Engineer: The target is an AraC family transcriptional regulator from Bacillus: MNVNQVKQYSDIRIIEMLQYIQQCCEHITIQEMAEEFNLSQSYLSKYIARKLGKSFREIRQEIRLEKACEMLTGSNSQVDHIAAAVGYQNVEHFIRLFKKNYHLTPHQYRLKNR

The starting minibinder is: SRREEIREKFAHIGRTLERLIRGMLAEMEGKSEKWQARIIRRYGKLFKMLYPVYQEVMEAARELAAQ

Co-folded model of the target and the binder:
Amino acid sequence: MNVNQVKQYSDIRIIEMLQYIQQCCEHITIQEMAEEFNLSQSYLSKYIARKLGKSFREIRQEIRLEKACEMLTGSNSQVDHIAAAVGYQNVEHFIRLFKKNYHLTPHQYRLKNR
Amino acid sequence: SRREEIREKFAHIGRTLERLIRGMLAEMEGKSEKWQARIIRRYGKLFKMLYPVYQEVMEAARELAAQ
């Protein structure tokens, strides 16, 4: 595809890409991003890392965990349901990631920030 | 020209940031103050992710000013 057209729109496209990741974070893959923005996966992966200083997976993880915080404090949903809703199939993995990033388990976070 | 290139970058970033802010305000509409605060917090994280883009634009502006 036309790499020059992508470069001409680069600053706008990264913000749109971030918005798209936010909207679809529970299921979005690098493949779906590449298709949506008409780019190769290799080019897109490098572009995101260069522009944002973070990988696609790191960005998706941060967004997923932040949406989990919203659900923890804004609803009574069970932790395993929240994990699935934001894109994690393994609740133990989700709890570990959440604790690593917020220094509280999801349950503890809910109690503190309710 | 280089000046026009930088001006276009600023204009593009401004329009895109405006769309992002409009999206946040639309999500907040009709929500309680607590829910609005949660939405603002999430969007704050998104704006922080865009800091390298802001830095790139500011470097270009400094380059022009140094002429």

Analyst: All structures and binding effects here are computed by a model rather than measured.

Engineer: The binder's K9 has no dependable contacts, since the starting design cannot be placed reliably. Does K9->T weaken binding?

Analyst: No, it is predicted to strengthen it, and this candidate becomes the current lead. T9 only grazes target S10 and I12, so the benefit may come from removing a long, charged side chain near hydrophobic I12.

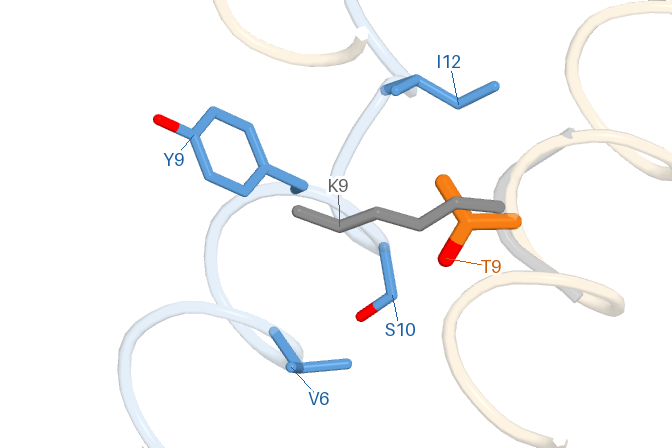
K9->T, with the old side chain gray, the new one orange, and target V6, Y9, S10 and I12 blue. In every panel, a dashed line is a polar contact in that particular model; some don't hold up in repeat predictions, and the text doesn't count them.

Engineer: In the binder's second helix, I39 brushes target E70. What is the expected outcome of I39->Y?

Analyst: Probably greatly diminished binding. The model no longer places the binder reliably. The larger ring may not fit, though the light original contact does little to explain such a loss.

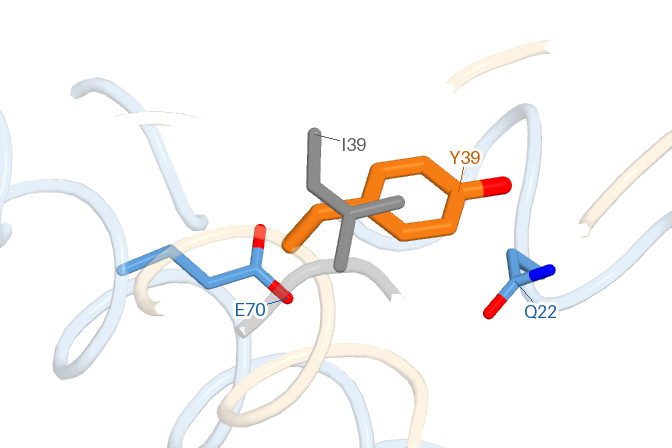
I39->Y, with target Q22 and E70.

Engineer: W35, early in that helix, rests against target E70, M71, G74 and S75. If the binder carried W35->E, would binding get stronger?

Analyst: No, it is predicted to weaken, and the binder's placement becomes uncertain. Glutamate gives up a broad aromatic face and probably brings negative charge close to target E70.

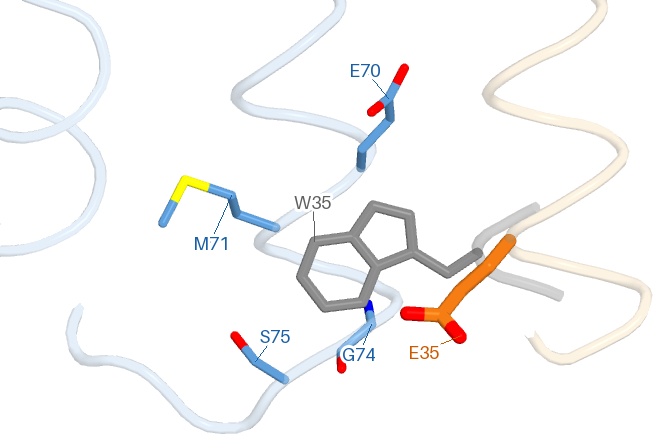
W35->E, with target E70, M71, G74 and S75.

Engineer: One turn along, binder R38 contacts target E70 and T73 and hydrogen-bonds to T73, Y109 and N113. Does R38->A favour binding or disfavour it?

Analyst: It favours it in the model, and this becomes the current lead. A38 keeps only the E70 contact, while binder K34 now meets target T73 and binder M49 meets target E62. A small side chain may let the helix settle better, outweighing the lost hydrogen bonds.

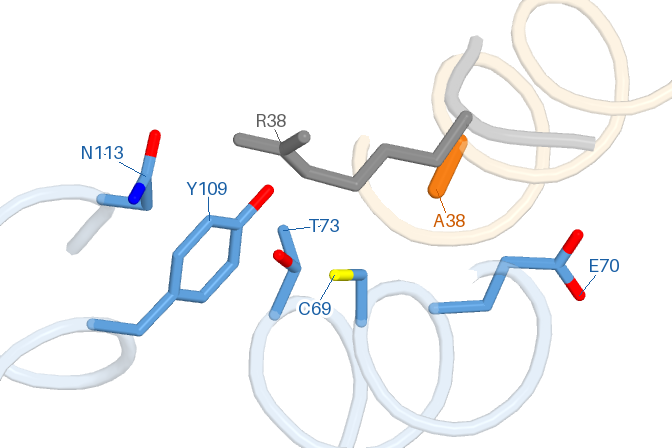
R38->A, with target C69, E70, T73, Y109 and N113.

Engineer: I13, in the binder's first helix, lies against target I12. Does the I13->F variant weaken or strengthen the association?

Analyst: Neither, by prediction, so I13 stays. The ring reaches target I12 and I15, but binder W35 loses touch with target S75. The gain and loss may cancel.

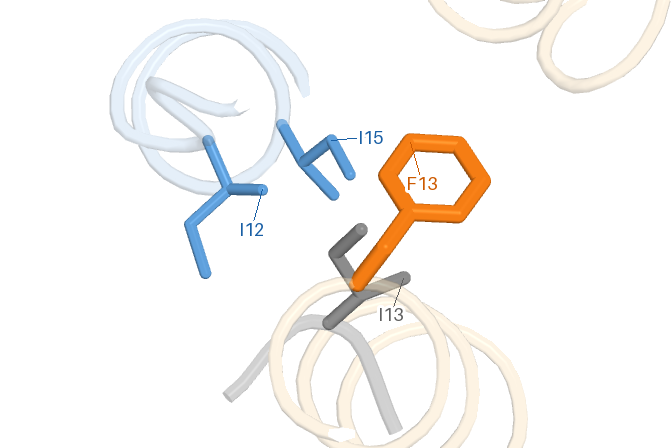
I13->F, with target I12 and I15.

Engineer: L46, in the binder's second helix, touches target L18, Q22 and I63. True or false: L46->I strengthens binding.

Analyst: False; predicted binding is essentially unchanged, and the lead keeps leucine. Isoleucine meets the same residues, probably because it offers the same hydrophobic bulk.

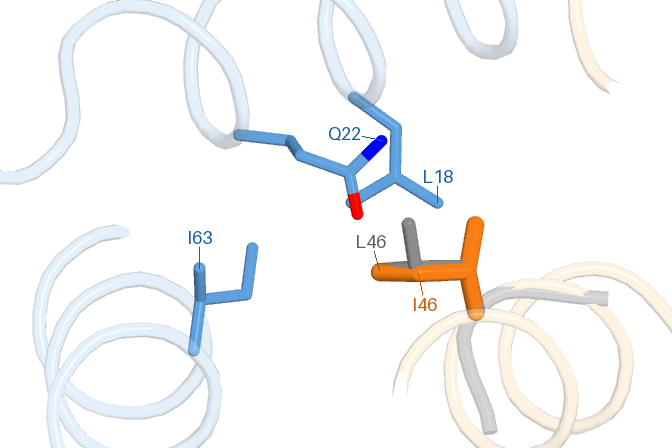
L46->I, with target L18, Q22 and I63.

Engineer: T16, in the binder's first helix, sits against target I15. Does T16->V weaken binding?

Analyst: No, modelled binding looks unaffected, and the swap is not kept. Valine has a similar shape and still touches I15, suggesting that the hydroxyl matters little in this pose.

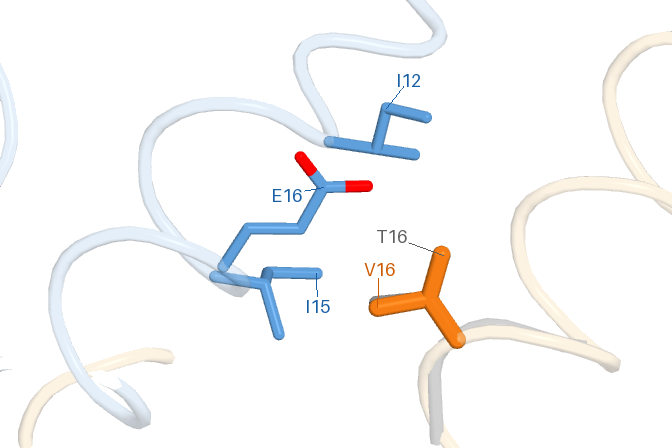
T16->V, with target I12, I15 and E16.

Engineer: Q67, at the binder's tail, makes no lasting contact with the target. What is the expected outcome of Q67->F?

Analyst: Probably unchanged binding, so the lead stands. Binder T9 picks up target V6, but F67 itself finds no steady partner, which likely leaves its ring with nothing to contribute.

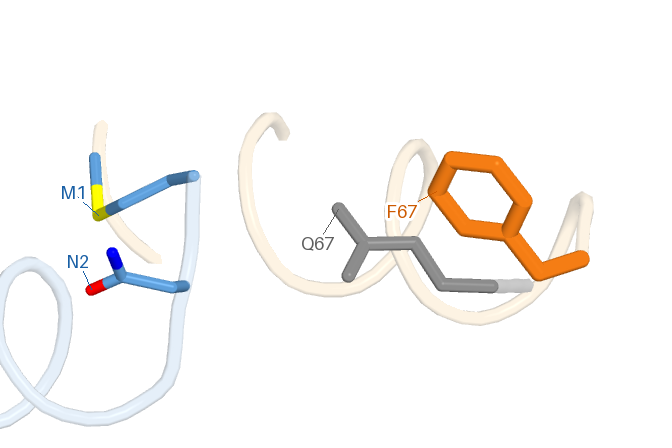
Q67->F, with target M1 and N2.

Engineer: K48, in the second helix, also lacks a steady target contact. If the binder carried K48->E, would binding get stronger?

Analyst: Yes, much stronger by prediction, making this the current lead. E48 has no steady contact either, but the pose shifts. Binder E5 now hydrogen-bonds to target N2 and touches Q5, and binder T9 meets target Q8. Binder E27 leaves the like-charged target E70, while binder T16 loses target I15 and binder R42 loses its hydrogen bond to target Q22. The charge reversal may act at a distance; no direct contact explains it.

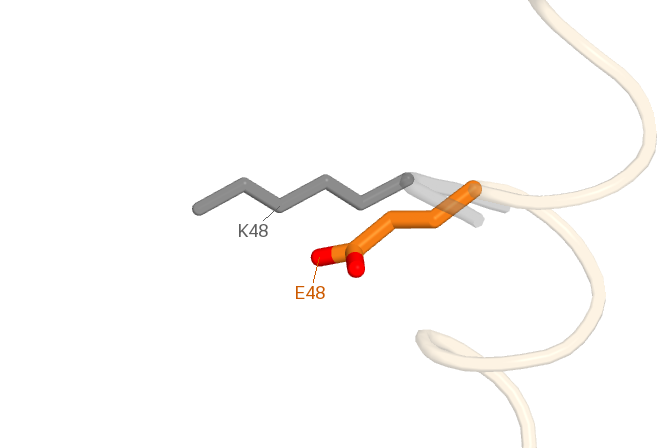
K48->E, with no target residue near enough to draw.

Engineer: Nearby, binder L50 leans on target I15. Does L50->A favour binding or disfavour it?

Analyst: It strongly disfavours it in the model. Alanine still touches I15, but the binder moves: its E5, T9 and H12 lose target Q5, Q8 and Y9 respectively, and its E27 returns beside target E70. Leucine's bulk probably supports the lead's orientation.

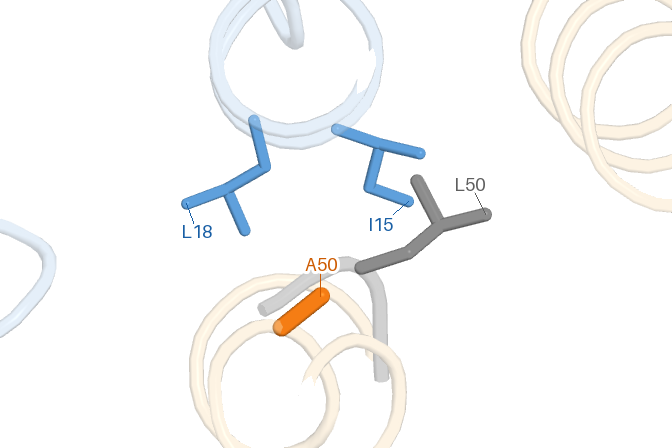
L50->A, with target I15 and L18.

Engineer: L20, in the binder's first helix, nestles against target I15 and Q19. Does the L20->K variant weaken or strengthen the association?

Analyst: It is predicted to weaken it greatly. Lysine only skims those residues, the pose changes, and binder E5 and T9 lose target N2, Q5 and Q8. A charged side chain likely suits this partly hydrophobic spot poorly.

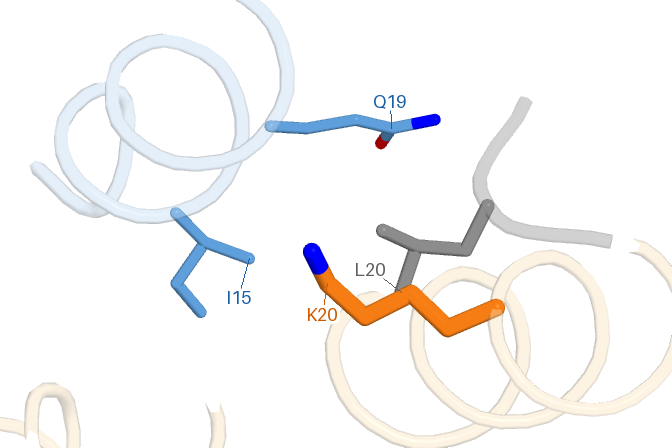
L20->K, with target I15 and Q19.

Engineer: Binder W35 still covers target E70, M71, G74 and S75. True or false: W35->Y strengthens binding.

Analyst: False; predicted binding gets far weaker. Tyrosine keeps E70 and G74 but loses M71 and S75, and the binder shifts. Together with the glutamate result, this suggests the site needs tryptophan's broad double ring.

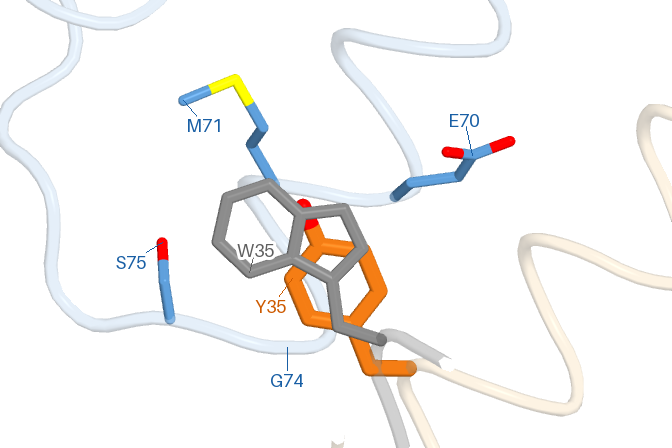
W35->Y, with target E70, M71, G74 and S75.

Engineer: V53, in the binder's second helix, contacts target Q8 and I12. Does V53->W weaken binding?

Analyst: Yes, in the model it does. Tryptophan adds contacts with target K7 and D11, and binder E56 leaves the like-charged D11, but binder E5 loses target N2 and Q5. The extra bulk may disturb how the first helix sits.

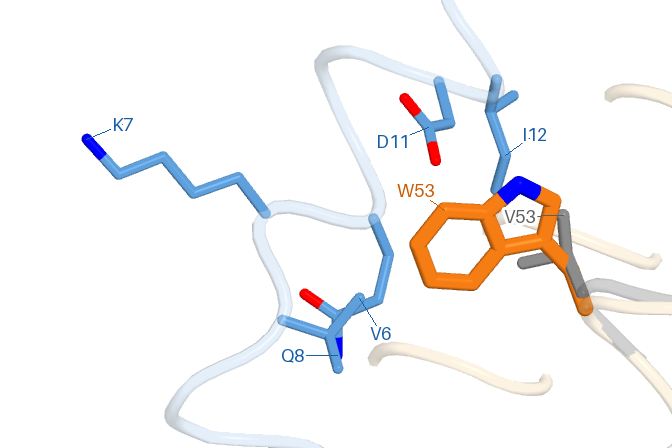
V53->W, with target V6, K7, Q8, D11 and I12.

Engineer: In the current lead, binder L46 lies against target L18 and Q19. What is the expected outcome of L46->V?

Analyst: Probably diminished binding. Valine only brushes target I15 and Q22. Binder E27 gains a salt bridge to target K67, but first-helix contacts with target N2, Q8 and Y9 disappear. Since isoleucine is tolerated in an earlier lead, valine's smaller size is a likelier cause than its branching.

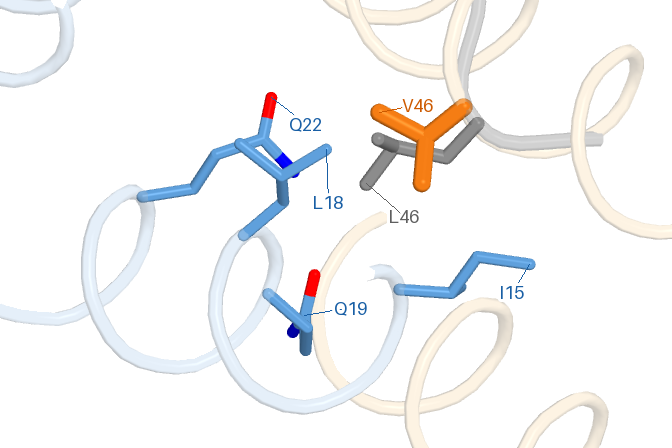
L46->V, with target I15, L18, Q19 and Q22.

Engineer: R2, at the start of the binder's first helix, has no stable target partner. With R2->L, would binding get stronger?

Analyst: No, it is expected to weaken sharply. Leucine finds target M1 and V6, but the pose shifts and binder E5 and T9 lose target N2, Q5 and Q8. The new hydrophobic contact may draw the binder into a poorer arrangement.

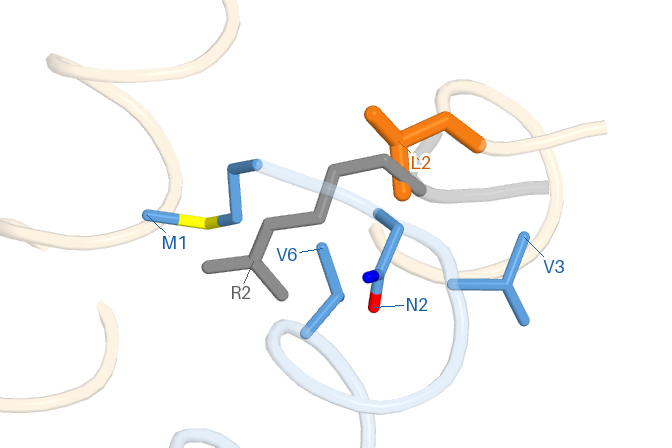
R2->L, with target M1, N2, V3 and V6.

Engineer: Returning to binder L20, against target I15 and Q19, does L20->P favour binding or disfavour it?

Analyst: It heavily disfavours it, by prediction. Proline keeps Q19 but loses I15, and the binder moves. As with lysine, poorer packing against I15 is a likely cause, and proline may also distort the helix.

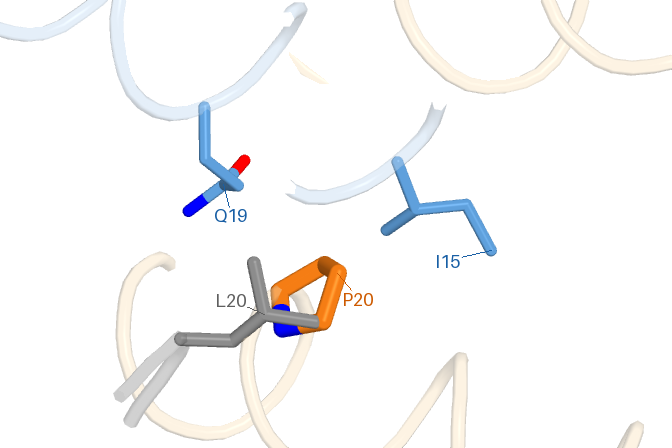
L20->P, with target I15 and Q19.

Engineer: Which design comes out best overall?

Analyst: The one carrying K9->T, R38->A and K48->E. It has a confidently modelled interface and is predicted to bind far better than the start: SRREEIRETFAHIGRTLERLIRGMLAEMEGKSEKWQAAIIRRYGKLFEMLYPVYQEVMEAARELAAQ

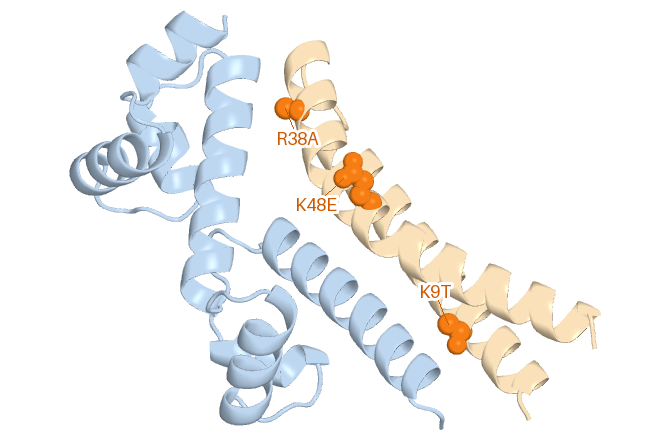
The whole final complex, with the target pale blue, the binder pale orange, and side chains changed from the start as orange spheres.

Engineer: What does this target want from a binder?

Analyst: The predictions favour medium-sized hydrophobic side chains along target I12, I15 and L18, supplied by binder I13, L20, L46, M49, L50 and V53. They also favour tryptophan at binder position 35, spread over target E70, M71, G74 and S75.

Polar contacts border these patches. Binder E5 hydrogen-bonds to target N2, and binder H12 and T16 to target E16. Binder R19, R42, K45 and E56 form salt bridges with target E16, E70, E66 and K7 respectively, though no swap tests those bridges directly. Elsewhere on the binder, the model prefers compact threonine at 9, alanine at 38 and glutamate at 48 to the original positive residues.

The predictions argue against shrinking binder positions 35, 46 or 50, placing large aromatics at 39 or 53, putting lysine or proline at 20, or adding leucine at 2. Extra contacts alone do not ensure better predicted binding, particularly when the binder's first helix loses its hold on target N2, Q5 and Q8.